Side-chain swaps in a minibinder against translation initiation factor 1

The target is translation initiation factor 1 (eIF-1/SUI1) from Bacteroidota.

Target sequence: MSDKKSKKFNSFEGIVFSTDPDYVYEEHRDNVETLPNNQQNLKVQLDKKQRGGKAVTLITNYVGTEDDLAYLGKMLKTKCGVGGSVKDGEILIQGDFRKKVIELLQKEGYKVKQVGG

Starting minibinder sequence: SVEAQLDFIDDIALFGSDDVNEVKLAIRTAKSLLAGAKAAGDQRMVKFLNITLDFLRDLLREAEKKAGLPPSNQ

Predicted complex (target, then binder):
Amino acid sequence: MSDKKSKKFNSFEGIVFSTDPDYVYEEHRDNVETLPNNQQNLKVQLDKKQRGGKAVTLITNYVGTEDDLAYLGKMLKTKCGVGGSVKDGEILIQGDFRKKVIELLQKEGYKVKQVGG
Amino acid sequence: SVEAQLDFIDDIALFGSDDVNEVKLAIRTAKSLLAGAKAAGDQRMVKFLNITLDFLRDLLREAEKKAGLPPSNQ
């Protein structure tokens, strides 16, 4: 069983303490607001340099909450019919699905650039 | 549930694990799901699970090497 939530108390990052009360806390690491789809500029690329040389489609440059990214990742892996996972602001899709992923993302209103390497 | 098991093996296969026992659990889980998919005639799931098992077996080899253990599964 995956214990995806096992480290949530150990990962309380985004609490920034300042000794200067006049300074506005401008870093809100815990409260990243998800940009509207048409304001996102996603990057899609193939990664073959890890995992024994097996192909993985990598989606990066997403701005939003982990929950919103996880929803997007689930939609993509479901539509592609393959395995996928979301971590650290990235979506990984098993195999070379760059063309289909770009089409799906554009259909959802994202601006998408294929990064050729 | 099957969905949770699929999420688990996907997470391990794609993001990795240095925990040999966790990777072995992922492999056992994938093999169990594969047996069920074969029995159900779900050929898309069979194909997916065989590919995922290839990822996991490479990962196990790397985790065992890092832990100084001999290869245990092929």

Every structure and binding outcome here comes from computation rather than from experiment.

The starting design is the first reference for comparison, and it has no reliable placement on the target from which to read contacts. Does the swap Thr52Gln, in binder helix 3, undermine its predicted binding? No, the variant keeps pace. It cannot be placed with confidence either, and the reference stays as it is.

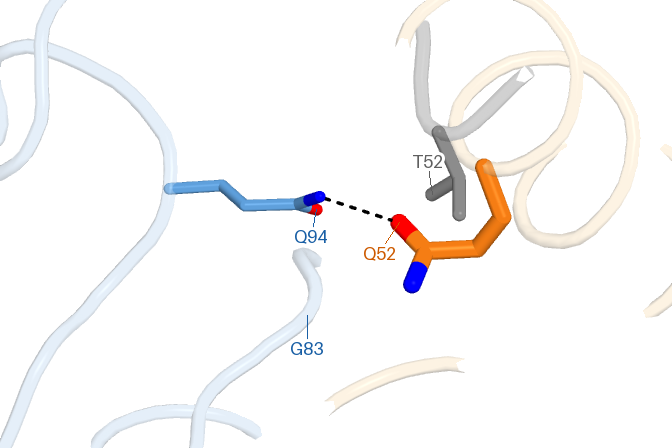
Thr52Gln is shown with the old side chain in gray, the new one in orange, and target Gly83 and Gln94 in blue. Dashes in these pictures mark polar contacts in a single prediction; some don't hold up in repeat predictions, and the text doesn't count them.

Glu22, in binder helix 2, likewise has no assignable contacts. Is the Glu22Asp variant expected to hold onto the target as well as the reference? Yes, about as well. Shortening this acidic side chain leaves the placement uncertain, and the swap is set aside.

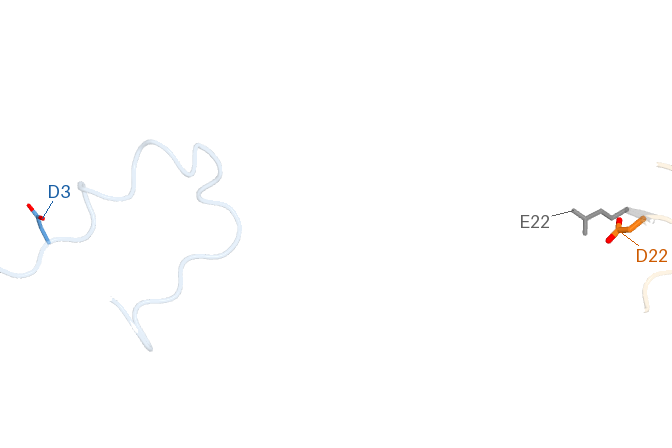
Glu22Asp is shown with target Asp3.

Does Phe15His, at a position in binder helix 1 whose contacts are also unknown, compromise recognition of the target? No, predicted recognition is essentially unaffected. The smaller, more polar ring does not settle how the chains meet, so the starting design remains the reference.

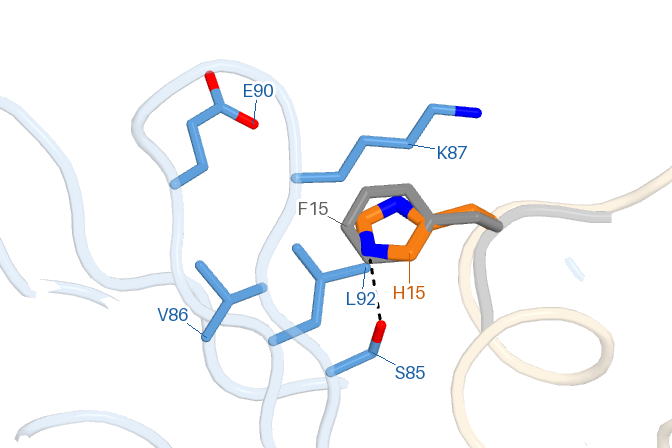
Phe15His is shown with target Ser85, Val86, Lys87, Glu90 and Leu92.

This step introduces Leu6Ile/Phe48Met/Asn50Lys, one swap in binder helix 1 and two in helix 3, all at residues with undetermined contacts. What happens to binding? Predicted binding increases, and this variant becomes the reference. The binder now has a defined placement, in which Met48 rests against target Val82, Ile6 grazes target Lys77, and Lys50 has no consistent partner. Flexible methionine may fit beside the valine better than a rigid ring, but the swaps come together, so none can take the credit alone.

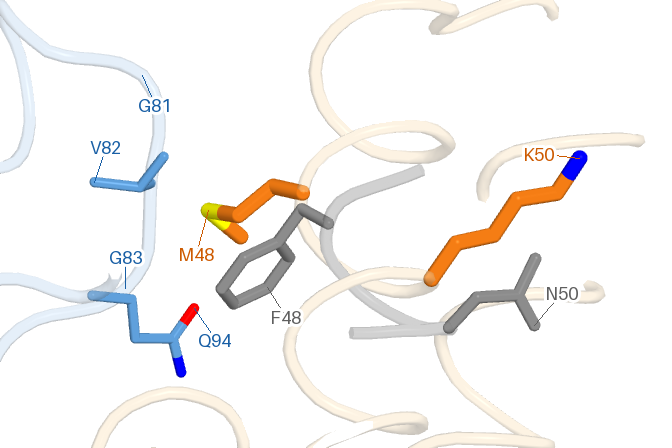
Phe48Met and Asn50Lys are shown with target Gly81, Val82, Gly83 and Gln94.

In this reference, binder Phe15 lies against target Ser85, Lys87 and Leu92 and makes a backbone hydrogen bond to target Arg51. Does Phe15His improve or worsen binding here? It improves predicted binding and is carried forward. His15 keeps the same packing partners and hydrogen bonds to Ser85, while the bond to Arg51 is no longer seen. A polar ring probably suits this partly polar strand surface. The same swap is neutral in the starting design, which suggests that its value depends on the rest of the binder being seated.

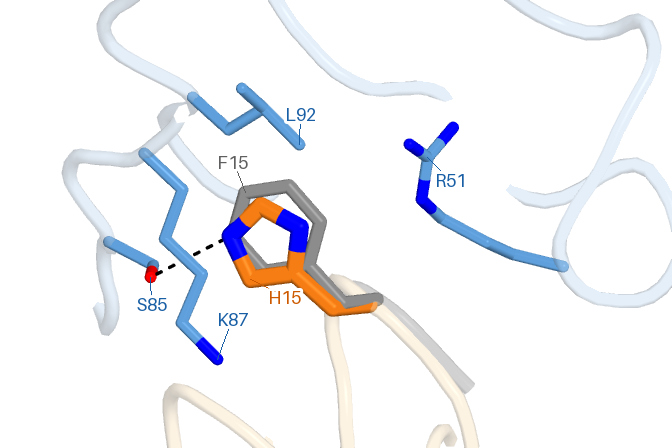
Phe15His is shown with target Arg51, Ser85, Lys87 and Leu92.

Asp7, in binder helix 1, forms salt bridges with Lys74 and Lys77 on a target helix. Does Asp7Val undermine what the reference does well? No, it keeps pace in the predictions, although Val7 makes no lasting target contact. Nearby binder acids, Glu3 and Asp10, may be enough to partner these lysines. The reference keeps Asp7.

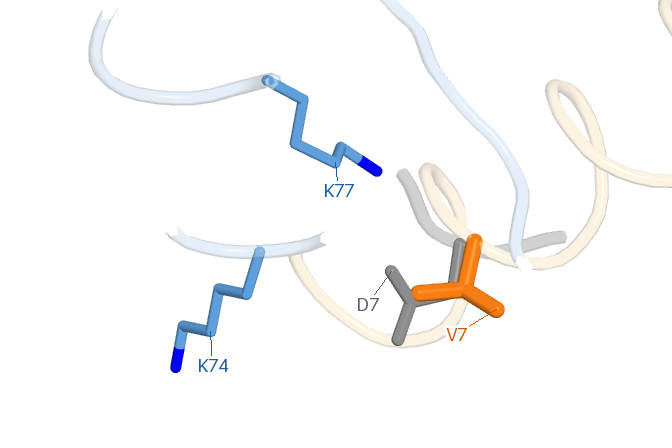
Asp7Val is shown with target Lys74 and Lys77.

Leu14, in binder helix 1, nestles among the target strand residues Val56, Gly84, Ser85, Leu92 and Gln94, with a backbone hydrogen bond to target Arg51. Does the Leu14Phe variant hold on as well as before? No, it is predicted to hold on far less well and is dropped. The binder loses its defined placement, plausibly because a broad, rigid ring cannot fit the space that leucine fills.

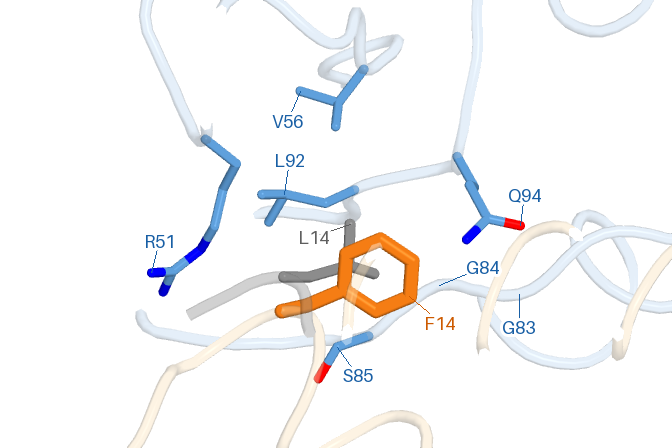
Leu14Phe is shown with target Arg51, Val56, Gly84, Ser85, Leu92 and Gln94.

Does Leu14Tyr, replacing that same binder leucine against the target strands, compromise recognition? Yes, predicted recognition is severely compromised, and Leu14 stays. Again no dependable arrangement emerges. Tyrosine offers a hydroxyl to a site with polar residues, but that apparently cannot make up for the bulk of the ring.

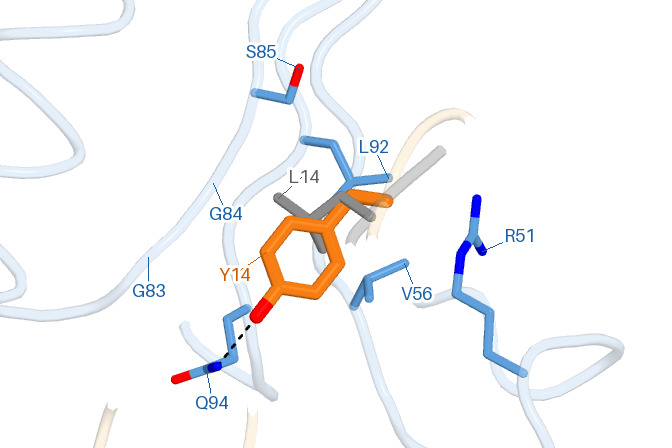
Leu14Tyr is shown with target Arg51, Val56, Gly84, Ser85, Leu92 and Gln94.

Asp54, in binder helix 3, only brushes Lys54 in a target loop. What happens to binding with Asp54Tyr? Predicted binding decreases, so the reference is unchanged. The variant cannot be placed reliably, which so light a contact does not readily explain. Losing a negative charge near the lysine may matter, as may the added bulk.

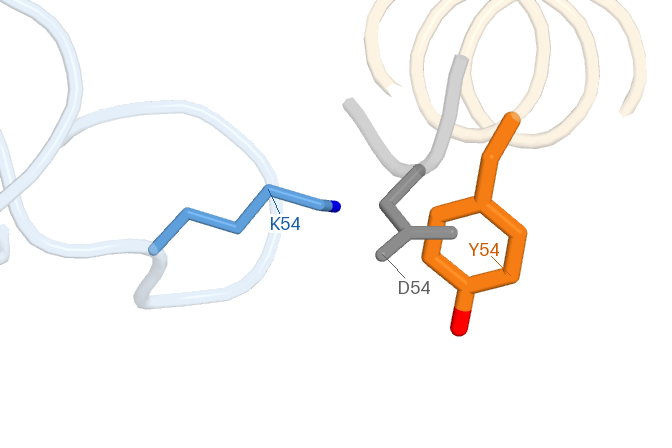
Binder Asp54Tyr is shown with target Lys54.

Binder Leu14 still sits against target Val56, Leu92 and their strand neighbors. Does Leu14Met improve or worsen binding? It worsens predicted binding, though less sharply than the aromatic swaps, and is not kept. The placement again becomes uncertain. Since methionine is hydrophobic and similar in size, the site seems to favor leucine's branched shape as well as its nonpolar character.

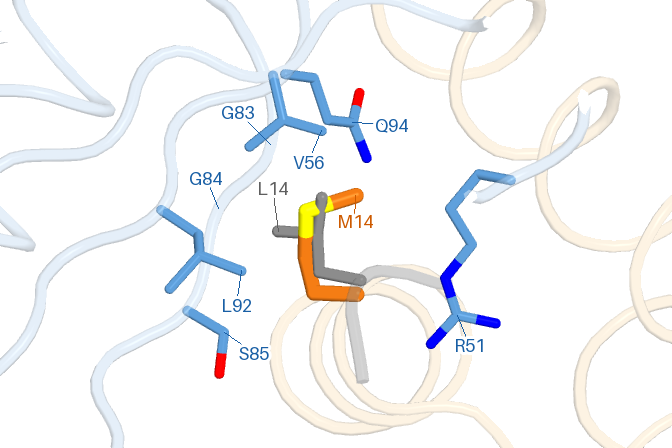
Leu14Met is shown with target Arg51, Val56, Gly84, Ser85, Leu92 and Gln94.

Asp10, in binder helix 1, forms a salt bridge with target Lys77, lies against Gly83 and hydrogen bonds to the backbone of Gly84. In binder helix 3, Arg44 skims target Thr78 and Gly81, and Asp58 makes a salt bridge with target Lys54. Does Asp10Pro/Arg44Glu/Asp58Asn undermine the reference? Yes, it greatly undermines predicted binding, and the set is discarded. No clear placement remains. Proline is a likely contributor, since it removes a well-connected acid and tends to disrupt helices, but this step does not isolate it.

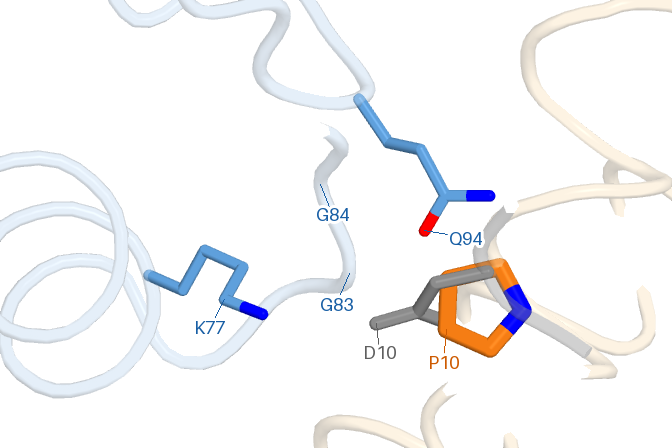
Asp10Pro is shown with target Lys77, Gly83, Gly84 and Gln94.

Binder His15 hydrogen bonds to target Ser85 and leans on Lys87 and Leu92. Binder Ser32, in helix 2, has no regular target contact, while Thr52 hydrogen bonds to target Gln94. Does the His15Ile/Ser32Arg/Thr52Leu variant still hold on as well? No, its modelled hold is much weaker, and the reference stands. The new contacts cannot be trusted, but neither isoleucine nor leucine can make a side-chain hydrogen bond. That may explain the loss, although Arg32 could also contribute.

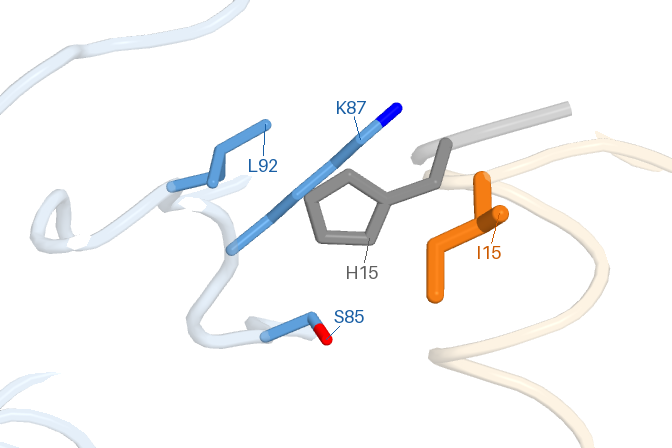
His15Ile is shown with target Ser85, Lys87 and Leu92.

Ile51, in binder helix 3, makes only glancing contact with target Gln94. Does Ile51Asn compromise recognition? No, predicted recognition improves greatly, and this variant becomes the reference. Asn51 hydrogen bonds to Gln94. An amide can both donate and accept hydrogen bonds, so it probably gives the glutamine a partner where isoleucine offers only a nonpolar surface.

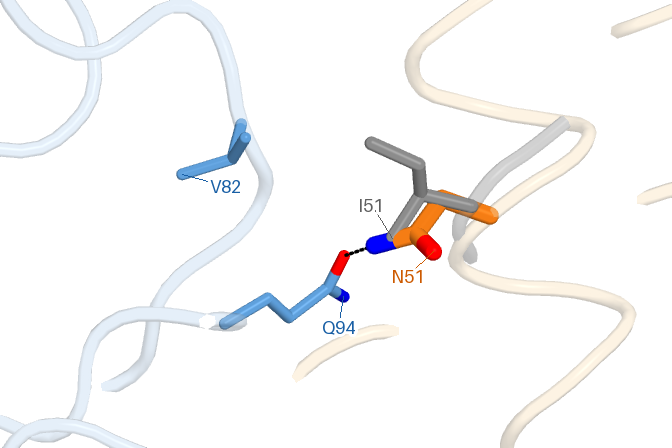
Ile51Asn is shown with target Val82 and Gln94.

Farther along binder helix 3, Asp58 has its salt bridge with target Lys54. What happens to binding with Asp58Tyr? Computed binding increases, and the swap joins the reference. Tyr58 lies against the target loop residues Arg51, Gly52 and Lys54 and hydrogen bonds to the backbone of Gly52. Arginine and lysine have long carbon stems that can support a ring, and this packing, with the hydrogen bond, appears to outweigh the lost charge pair.

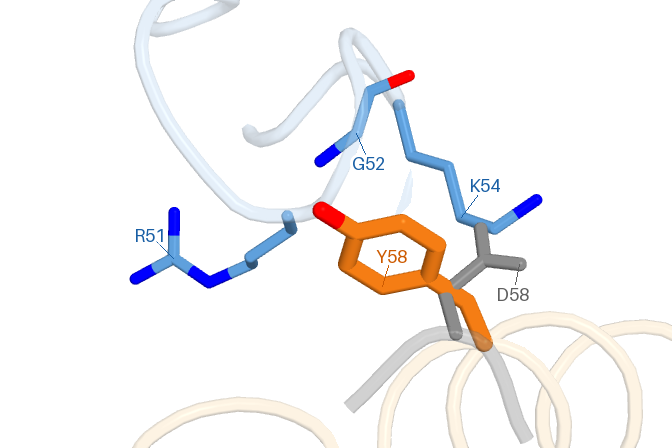
Asp58Tyr is shown with target Arg51, Gly52 and Lys54.

Glu3, in binder helix 1, forms a salt bridge with target Lys74. In binder helix 3, Asn51 bonds to target Gln94, and Phe55 covers target Arg51, Lys54, Val56 and Gln94. Does Glu3Asp/Asn51Asp/Phe55Val improve or worsen binding? It greatly worsens predicted binding and is left behind. Asp3 has no stable contact, Asp51 only grazes target Lys54 and Gln94, and Val55 reaches just Arg51 and Lys54.

Elsewhere, binder Asp10 stops packing against target Gly84 and binder Tyr58 loses its bond to target Gly52, although binder Asp54 gains a salt bridge with target Lys54. Shorter side chains and the loss of an amide donor may all contribute, but their shares cannot be separated.

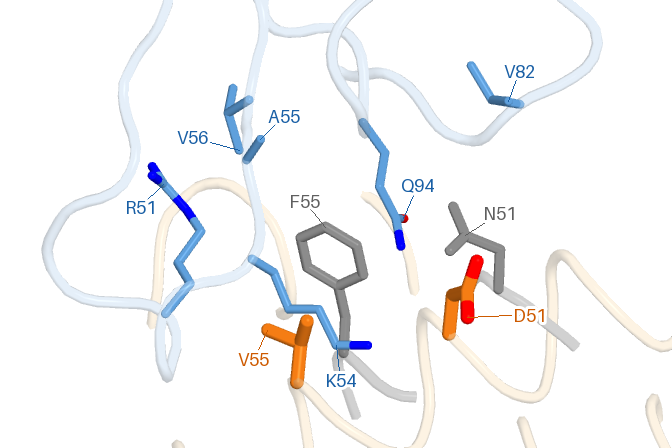
Phe55Val and Asn51Asp are shown with target Arg51, Lys54, Ala55, Val56, Val82 and Gln94.

Asn73 lies in a loop near the binder's C terminus and has no persistent target contact. Does Asn73Asp undermine the reference? No, predicted binding keeps pace, and Asn73 stays. Asp73 finds no partner either, so an extra negative charge away from the interface seems to offer little.

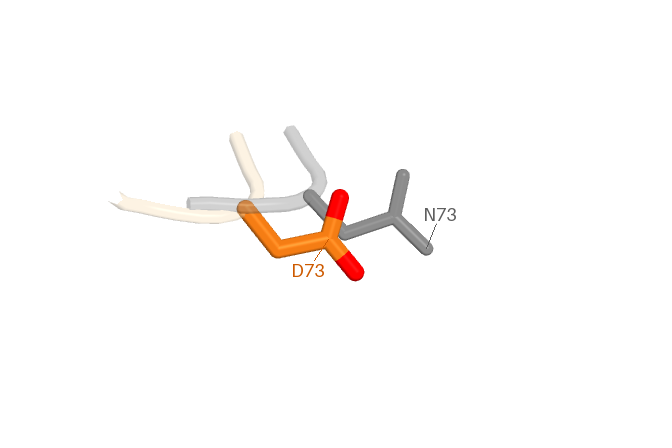
Asn73Asp is shown with no target residue near enough to draw.

In binder helix 1, Ile6 lightly touches target Lys77, and Ala13 skims target Arg51 and Gln94. In helix 3, Asp54 brushes target Lys54. Does the Ile6Asp/Ala13Ser/Asp54Tyr variant hold on as well as before? No, it is expected to hold on far less well and is dropped. Its placement is unresolved, and these light contacts do not explain so large a loss. Asp54Tyr is unfavorable alone in an earlier reference, and the two polar replacements might also destabilize helix 1.

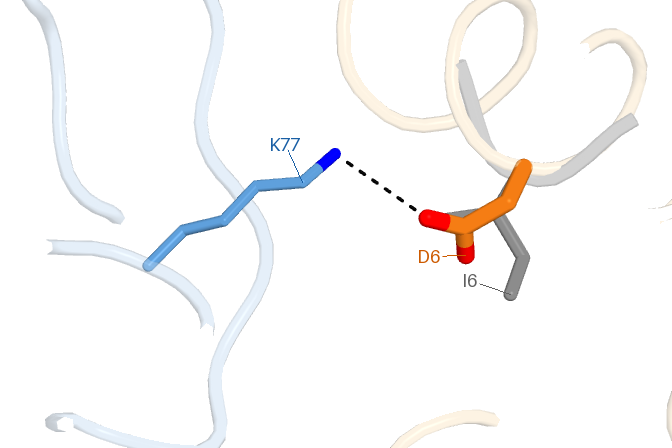
Ile6Asp is shown with target Lys77.

Binder Glu3 still pairs with target Lys74. Does Glu3Gln compromise recognition? Yes, predicted recognition is heavily compromised, and Glu3 is retained. Gln3 merely grazes target Lys77, and binder Asp7 also loses its salt bridge with Lys74. Glutamine has glutamate's length without its charge, which suggests that the charge matters. The missing contact in the earlier variant containing Glu3Asp hints that reach matters too.

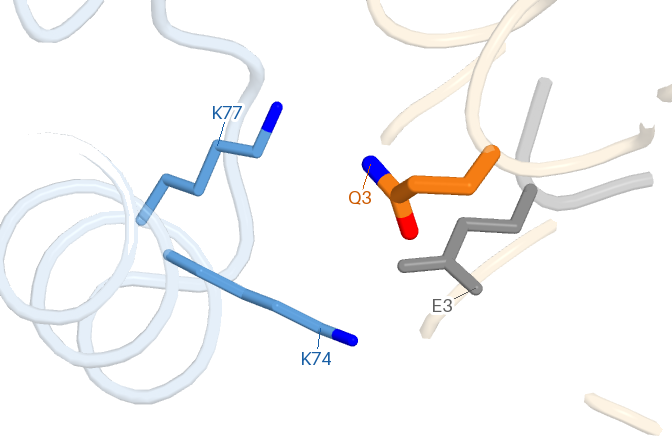
Glu3Gln is shown with target Lys74 and Lys77.

The best design in the series carries Leu6Ile/Phe15His/Phe48Met/Asn50Lys/Ile51Asn/Asp58Tyr. Its predicted binding is far better than that of the starting design, and its interface is modelled with confidence.

Final sequence: SVEAQIDFIDDIALHGSDDVNEVKLAIRTAKSLLAGAKAAGDQRMVKMLKNTLDFLRYLLREAEKKAGLPPSNQ

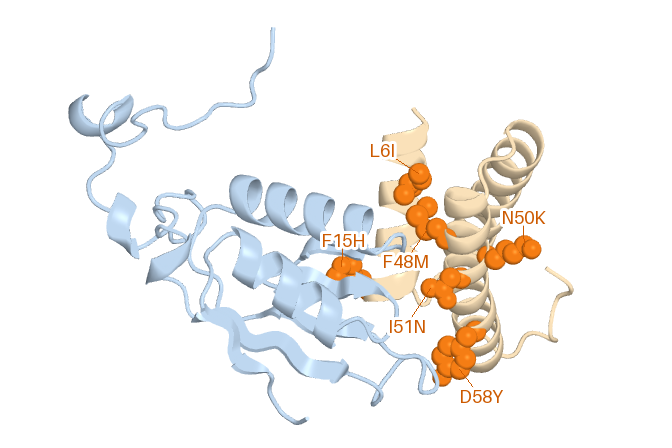
The whole final complex shows the target in pale blue and the binder in pale orange, with side chains that differ from the start as orange spheres.

The predictions favor a binder that meets this target with helices 1 and 3. On helix 1, acids face target Lys74 and Lys77: glutamate at position 3 has the clearest support, Asp10 also bonds to the target backbone, and Asp7 can give way to valine with little effect. Against the target strands, the preference is for leucine at binder position 14 and histidine at 15, which joins binder Asp11 in hydrogen bonding to target Ser85.

On helix 3, the predictions favor small polar partners for target Gln94, above all Asn51, with Thr52 alongside. Binder Met48 rests on target Gly81 and Val82, while the aromatic rings of Phe55 and Tyr58 meet the target loop bearing Arg51 and Lys54. Support for Met48, Thr52 and Phe55 comes from contacts and combined swaps, so it is less direct. The swaps to avoid, by these predictions, are phenylalanine, tyrosine or methionine at binder position 14, tyrosine at 54, and loss of the charge at 3. Combinations that put proline into helix 1, replace hydrogen-bonding side chains with nonpolar ones, or shorten side chains that reach the target are also disfavored.